Scientist: How does a binder hold a site that combines a strand's backbone hydrogen bonds, greasy side chains and charged loops? The target is a DUF1273 family protein from Actinomycetes, and the binder is a 70-residue minibinder.

Target sequence: MTTLAVTGYMDLTDDTVPVVRAELDALLAPYASDGLVGLSCIAKGVDSLFAQAVLEAGGRLVVVVPSRDYRKRKVTPDHAAVFDRLTAAASEVLVMPHETATREAYEAANGELLRRADRAGLPVDAVWPEGAARRG

Starting binder: MRIRFTGFEARLSNGRTVDVDEATFEIDDDTGRILRATFDFDADDDEFIIFRFQLPNGIILIVIFPNRRR

Structure prediction before any mutation:
């Protein structure tokens, strides 16, 4: 079982979408036969393309929602149908306890990913070296 | 905030891979999204760059970042 997480930009041009999707399909293909799990926040753009590619490869999708108000505050009307469809197709939806989308909520979502890896017996080290403490 | 990774591979939009000695990512403290990527290879002809990080916890993090040159 291999777990992949994604982050990326939201404002893909129409010409770029199929190219990104083809590269995502190529990246996922080696993992599809050995248990693929994809983690995504389902933001517009790369996050949504990744989630679609995971499902179409026969993988399991886990949606990570950074805060309770994320859909209301961060999902625009033109993205809502895609967000709801992908969330409904997900094997699991993790809603972080924060009220707003903040750095702490995003880092808490990454923390949940680490806890799941730790429960599976993988070594747990810092995910983002110097990240949270860099500014100090 | 800023995060530095060393010793990894990046994949260009044309499907080729490059070995990256170092890349630095500037992250928006409020949203956790990547604002800027600085790296030591030439990607002028590519529309986007795919970074693949093998994290110590076994998770593979995929980062897709636009090449701002057009």
């Amino acid at each position: 079982m291999t777990t992949l997480a994604v982050t990326g930009y939201m404002d893909l041009t129409d010409d770029t979408v199929p190219v990104v999707r083809a590269e995502l399909d190529a990246l996922l293909a080696p993992y599809a036969s050995d248990g693929l799990v994809g983690l995504s926040c389902i933001a517009k753009g790369v996050d949504s393309l990744f989630a679609q590619a995971v499902l179409e490869a026969g993988g399991r999708l886990v949606v990570v929602v950074p805060s309770r108000d994320y859909r209301k505050r961060k999902v625009t009307p033109d993205h809502a149908a895609v967000f709801d469809r992908l969330t409904a197709a997900a094997s699991e939806v993790l809603v972080m306890p924060h009220e707003t989308a903040t750095r702490e909520a995003y880092e808490a979502a990454n923390g949940e990913l680490l806890r799941r890896a730790d429960r599976a017996g993988l070594p747990v080290d810092a995910v983002w070296p110097e990240g949270a403490a860099r500014r100090g | 905030m800023r995060i530095r990774f060393t010793g990894f591979e990046a994949r260009l939009s044309n499907g080729r891979t490059v070995d990256v000695d170092e890349a630095t990512f500037e992250i928006d403290d409020d949203t956790g999204r990547i604002l800027r990527a600085t790296f030591d290879f030439d990607a002028d002809d590519d529309e986007f760059i795919i970074f693949r990080f093998q994290l110590p916890n076994g998770i593979i993090l995929i980062v897709i970042f636009p090449n701002r040159r057009r």

Colleague: It has to cover the hydrophobic surface while finding partners for any polar groups it buries. All structures and binding effects here are computed, not measured, and may be mistaken.

Scientist: Does R2D+D29Y+P66Y send predicted binding up, down or nowhere?

Colleague: Down. In the starting binder, loop residue Asp29 makes a backbone hydrogen bond to target Arg103, Pro66 rests on target Tyr9, and Arg2 only grazes target Glu130. The variant has no reliable bound arrangement, so its contacts are unknown and no single substitution can be blamed.

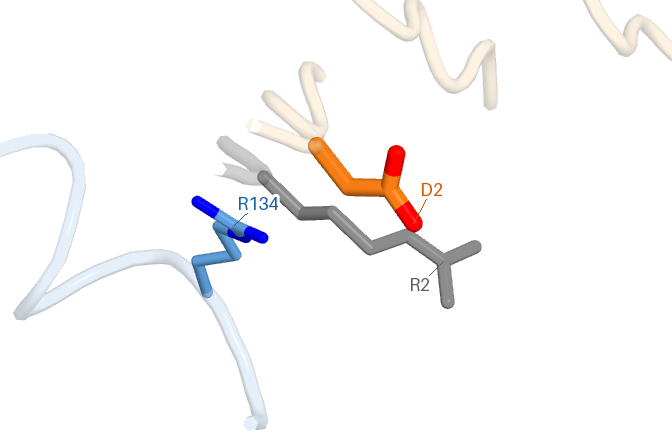
R2D near target Arg134, with the old side chain gray, the new one orange and target residues blue. The close-ups each come from a single predicted structure, whose polar contacts are dashed; only those that persist from model to model count as bonds in the text.

Scientist: Is D29I+I34R+F48P predicted to improve on the current lead?

Colleague: No, it is a step backward, with no dependable placement. Binder Phe48, on strand 5, covers target Tyr9, Thr16, Val19, Val20 and Glu23. Proline removes that ring and a backbone hydrogen-bond donor, plausibly harming both packing and strand, though the two loop substitutions may contribute.

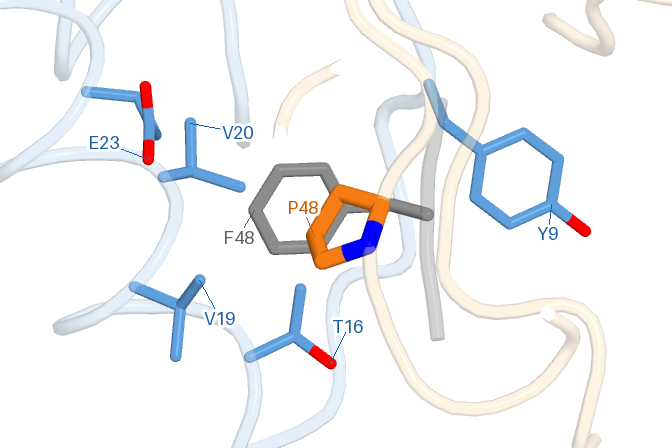
F48P with target Tyr9, Thr16, Val19, Val20 and Glu23.

Scientist: Does R33V+P66W improve complementarity?

Colleague: No, modelled binding worsens. Binder Arg33 reaches from a loop to hydrogen-bond with the target's Gly8 backbone and lie against its Met10. Valine lacks that reach and polarity, while tryptophan adds bulk beside target Tyr9. Either could matter, but the new geometry is uncertain.

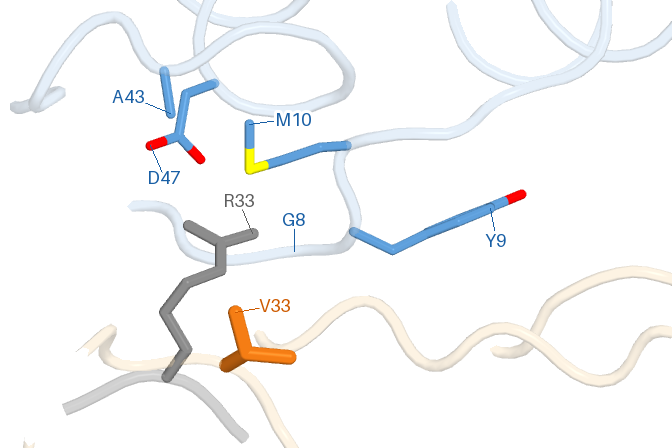
R33V overlaid on the earlier pose, with target Gly8, Met10 and Asp47.

Scientist: Is the binder improved by G15Q+F48L?

Colleague: It appears not; predicted binding worsens. Binder Gly15 just brushes target Glu23. Leucine keeps binder position 48 hydrophobic but may cover the target's helical patch less fully than phenylalanine. Without a credible complex, I cannot separate that from the loss of glycine's flexibility.

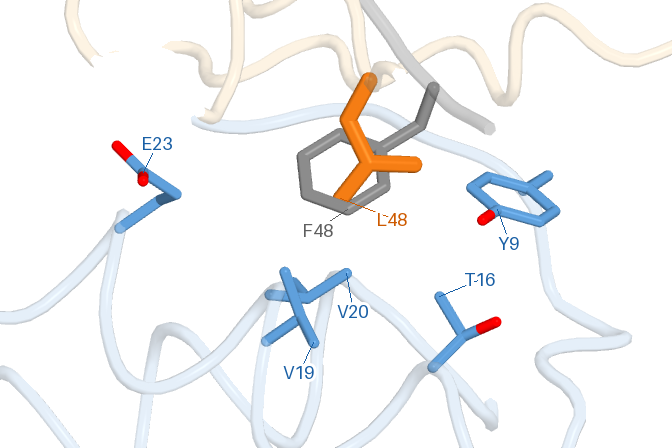
F48L overlaid on the earlier pose, with target Tyr9, Val19 and Val20.

Scientist: What is the expected outcome of I59S+I62Q?

Colleague: Probably diminished binding. Both positions lie on binder strand 6, which pairs with the target's strand. Binder Ile59 touches target Thr3 and Ala117, while binder Ile62 meets target Leu4 and shares backbone hydrogen bonds with Ala5 and Thr7. Burying glutamine's amide there could be costly, although the variant's placement is unresolved.

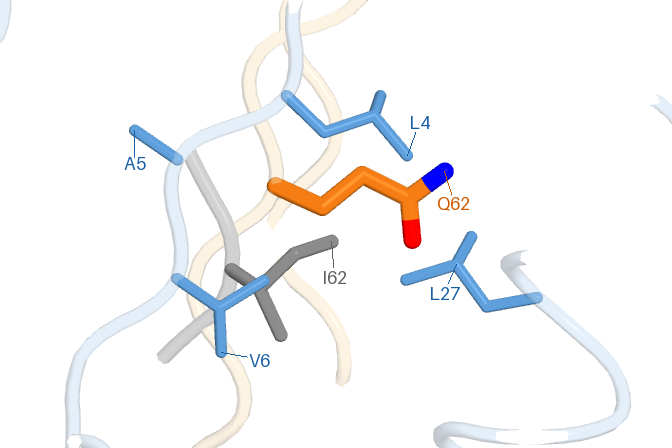
I62Q with target Leu4, Ala5, Val6 and Leu27.

Scientist: Sort D30Y+I50H+P66F: stronger binder, weaker binder or no change?

Colleague: Weaker, by prediction, with no settled binding mode. Binder Ile50 lies against target Glu23 and Leu27, where the more polar histidine may fit poorly. The other substitutions could disturb binder Asp30's backbone bond to target Arg103 and binder Pro66's contact with target Tyr9.

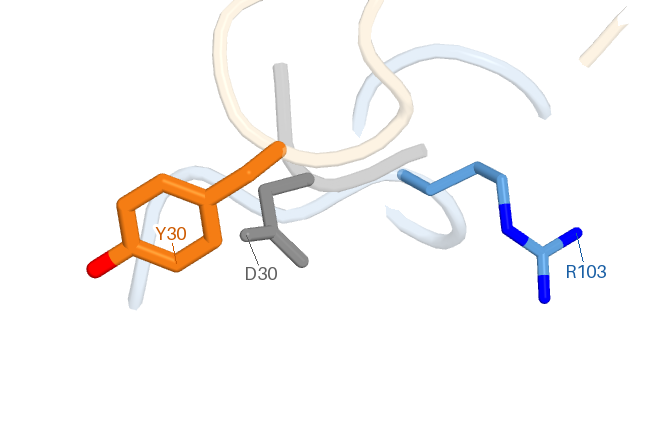
D30Y overlaid on the earlier pose, with target Arg103.

Scientist: Up, down or flat for I3L+D30H+I62H?

Colleague: Down, as computed. Binder Ile3 has no lasting target contact, whereas Asp30 and Ile62 both bond to the target's backbone. Histidine at 62, like glutamine, brings polarity beside target Leu4. That suggests a hydrophobic preference, but neither substitution is isolated and neither variant docks convincingly.

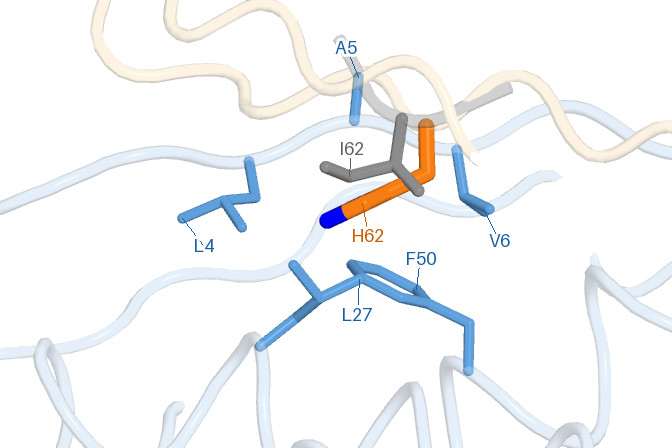
I62H overlaid on the earlier pose, with target Leu4, Val6, Leu27 and Phe50.

Scientist: Is D29W+T31Q+I64S a predicted improvement?

Colleague: No, a setback. Binder Ile64 pairs its backbone with target Thr7 and Tyr9 and nestles among target Tyr9, Leu24 and Val46. Serine would probably leave that hydrophobic space underfilled. The loop substitutions, near target Arg103 and Tyr106, could also matter; the new contacts cannot be read reliably.

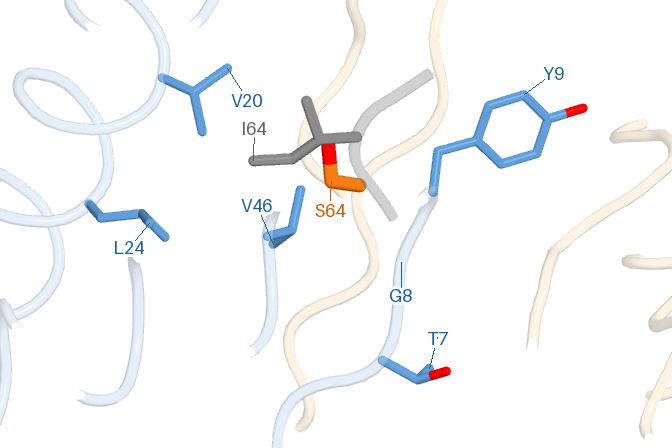
I64S with target Tyr9, Leu24 and Val46.

Scientist: Does N57S+P66R make the interface more complementary?

Colleague: Yes, predicted binding improves, and this becomes the current lead. Binder Arg66 keeps proline's contact with target Tyr9 and adds a salt bridge to target Asp11. Binder Ser57 loses asparagine's faint touch on target Ala117. The charge pair is a plausible explanation, though the substitutions arrive together and the binder shifts.

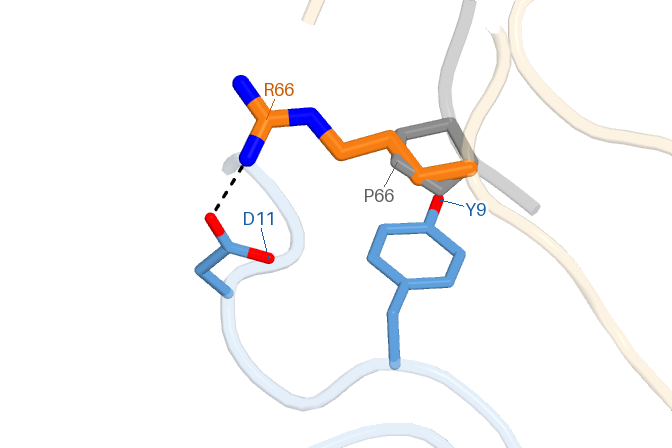
P66R with target Tyr9 and Asp11.

Scientist: Is that lead improved by F5A+S57V+I64M?

Colleague: It appears not; modelled binding is far worse, and no trustworthy arrangement emerges. Binder Phe5 and Ser57 have no steady target contacts, although losing the ring might weaken the fold. Methionine at 64 is longer and unbranched, so it may suit the space by target Leu24 and Val46 less well.

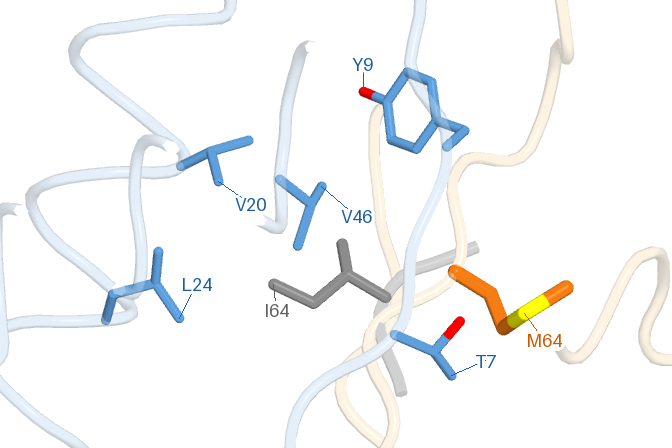
I64M overlaid on the earlier pose, with target Tyr9, Leu24 and Val46.

Scientist: What should we expect from D29L+I34V+I62W?

Colleague: Probably greatly diminished binding. The binder's Asp29 and Ile34 only skim the target in the current lead, but its Ile62 fits against target Leu4, Val6 and Leu27. Tryptophan may be too large to fit while the strands stay paired. That is an inference, since the variant cannot be placed reliably.

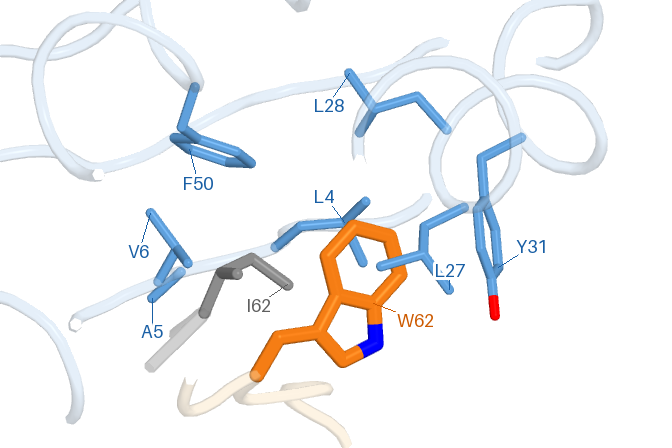
I62W with target Leu4, Val6, Leu27 and Tyr31.

Scientist: Stronger, weaker or unchanged with L55F+I59V+L61V?

Colleague: Much weaker, in the prediction. Binder Ile59 and Leu61 touch target Thr3 and Ala5 respectively, while binder Leu55 has no persistent partner. Shortening two side chains and enlarging another might upset packing around the paired strands, but there is no clear complex to show why the loss is so large.

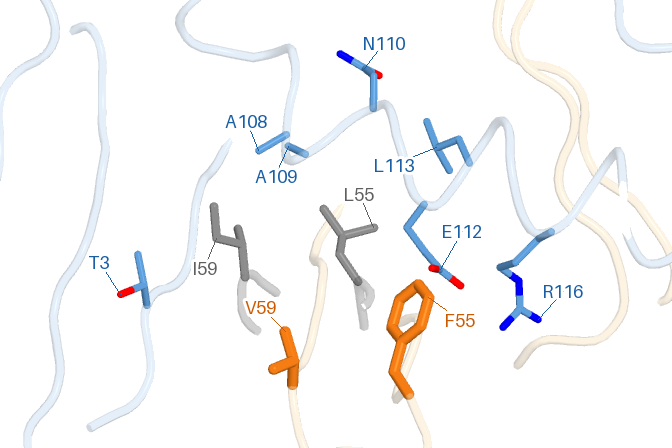
I59V+L55F overlaid on the earlier pose, with target Thr3, Asn110, Leu113 and Arg116.

Scientist: Does R2T+I27F+F65V move binding up or down, or leave it flat?

Colleague: Up, as modelled, and all three carry forward. Binder positions 2 and 27 lack steady target contacts before and after, and Val65 grazes target Tyr9 just as phenylalanine does. The binder repositions, but these contacts do not explain the gain.

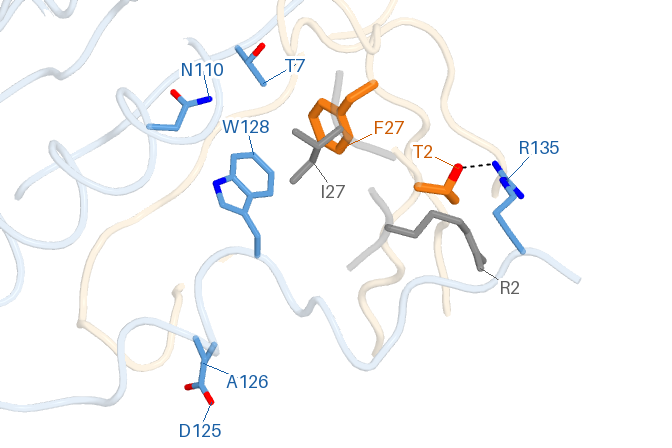
R2T+I27F with target Thr7, Asn110, Asp125 and Trp128.

Scientist: Is F48Y+F53H+R66A predicted to beat the current lead?

Colleague: No, it is a large step backward, leaving the binding mode undefined. Alanine cannot keep binder Arg66's salt bridge to target Asp11. Tyrosine adds a hydroxyl near target Val19 and Val20, and replacing binder Phe53, which has no steady target contact, might affect the fold.

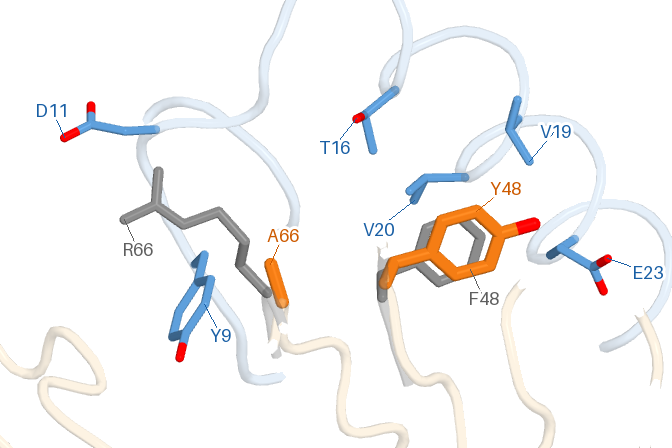
F48Y+R66A with target Tyr9, Asp11, Val19 and Val20.

Scientist: Does I34P+I59G+I64V improve the fit?

Colleague: Yes, predicted binding improves greatly, making this the current lead. Binder Pro34 touches target Thr7 as well as Gly8. Binder Gly59 trades marginal contacts for a backbone hydrogen bond with target Ala117. Binder Val64 keeps the strand pairing and the packing against target Tyr9 and Val46, but gives up Leu24.

The binder also shifts: its Phe27 meets target Thr7, its Asp30 gains backbone hydrogen bonds to target Lys74 and Tyr106, and its Ile62 leaves target Leu4. Smaller side chains may let it seat better, but no substitution earns the credit alone.

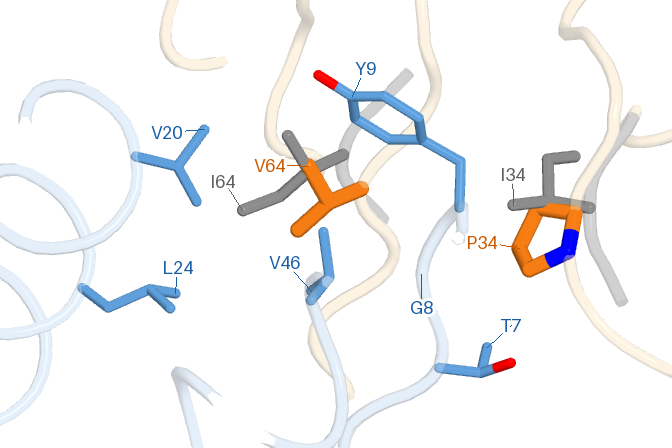
I64V+I34P with target Thr7, Gly8, Tyr9 and Val46.

Scientist: Is this binder improved by F48Y+R66E+R68P?

Colleague: It appears not; computed binding worsens. Binder Tyr48 touches the same target residues as phenylalanine. However, binder Arg66 and Arg68 both form salt bridges with target Asp11 in the lead, and both bridges disappear, leaving binder Glu66 against target Tyr9. Lost charge pairing seems a likely cause, although binder Ile50 also loses target Leu27.

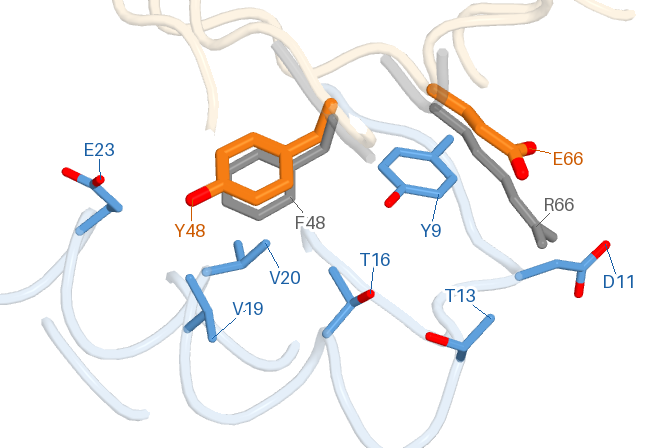
F48Y+R66E with target Tyr9, Asp11, Thr16 and Val20.

Scientist: What is the expected result of E47A+L55I+R66E?

Colleague: Probably weaker binding. Binder Glu66 now hydrogen-bonds to target Thr13 and Thr16, but arginine's bridge to target Asp11 is gone. Binder Ala47 loses glutamate's contact with target Thr16, and binder Ile55 keeps target Ala117 and Asp118 but loses Leu114. Packing also changes elsewhere, and the new bonds apparently fail to offset the losses.

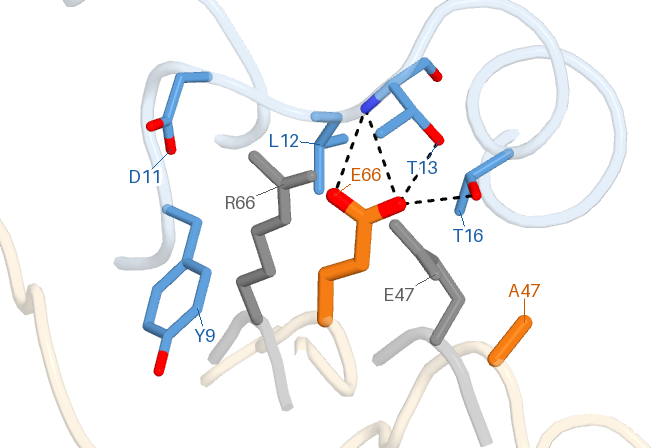
R66E+E47A with target Asp11, Thr13 and Thr16.

Scientist: Which bin takes E47D+I50P+V65L: stronger, weaker or no change?

Colleague: Far weaker, by prediction, with no convincing docked structure. Proline could distort binder strand 5 and remove Ile50's packing against target Glu23 and Leu27. Binder Glu47 touches target Thr16 and binder Val65 scarcely reaches target Tyr9, but their substitutions cannot be ruled out.

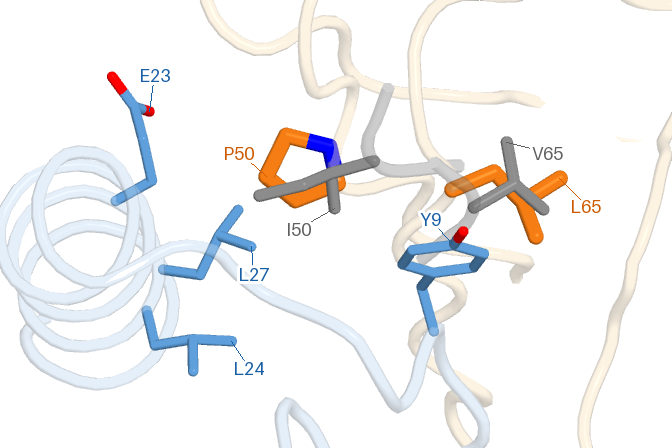
I50P+V65L with target Tyr9, Glu23, Leu24 and Leu27.

Scientist: Which design is best overall?

Colleague: The one that accumulates N57S+P66R, R2T+I27F+F65V and I34P+I59G+I64V. It is predicted to bind far better than the starting binder, and its interface is modelled with confidence.

Final binder: MTIRFTGFEARLSNGRTVDVDEATFEFDDDTGRPLRATFDFDADDDEFIIFRFQLPSGGILIVVVRNRRR

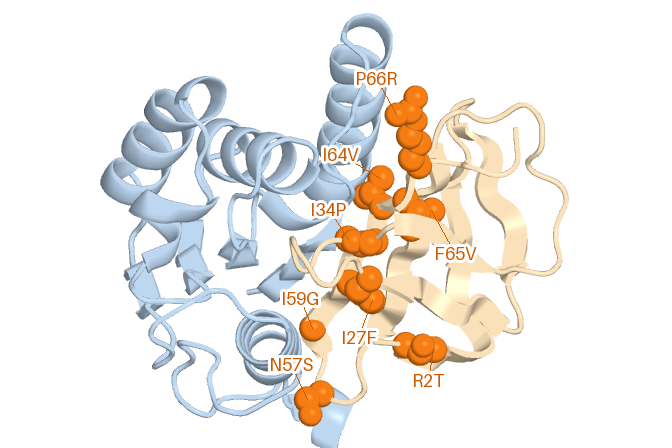
The final complex, with the target pale blue, the binder pale orange and side chains that differ from the start as orange spheres.

Scientist: So what does this target want from a binder?

Colleague: The predictions favor a strand whose positions 60, 62 and 64 pair with the backbone of target Thr3, Ala5, Thr7 and Tyr9 and carry branched hydrophobic side chains: isoleucine at 60 and 62, valine or isoleucine at 64. Alongside, binder Phe48 and Ile50 cover the target's helix, while binder Leu55 and the Gly59 backbone engage the region around target Ala117.

Around that core, they favor complementary charges: binder Arg66 and Arg68 with target Asp11, binder Arg11 with target Glu23, binder Arg33 with target Asp47, and binder Asp29 with target Arg103. The binder's compact Pro34 rests on target Thr7 and Gly8.

They disfavor binders with proline at 48 or 50, polar or very bulky residues at 62, serine or methionine at 64, and aromatics, alanine or glutamate at 66. Every step combines substitutions, so each preference is an inference, but the predictions favor keeping the strands paired, sizing hydrophobic side chains to fit, and offering target Asp11 a positive partner.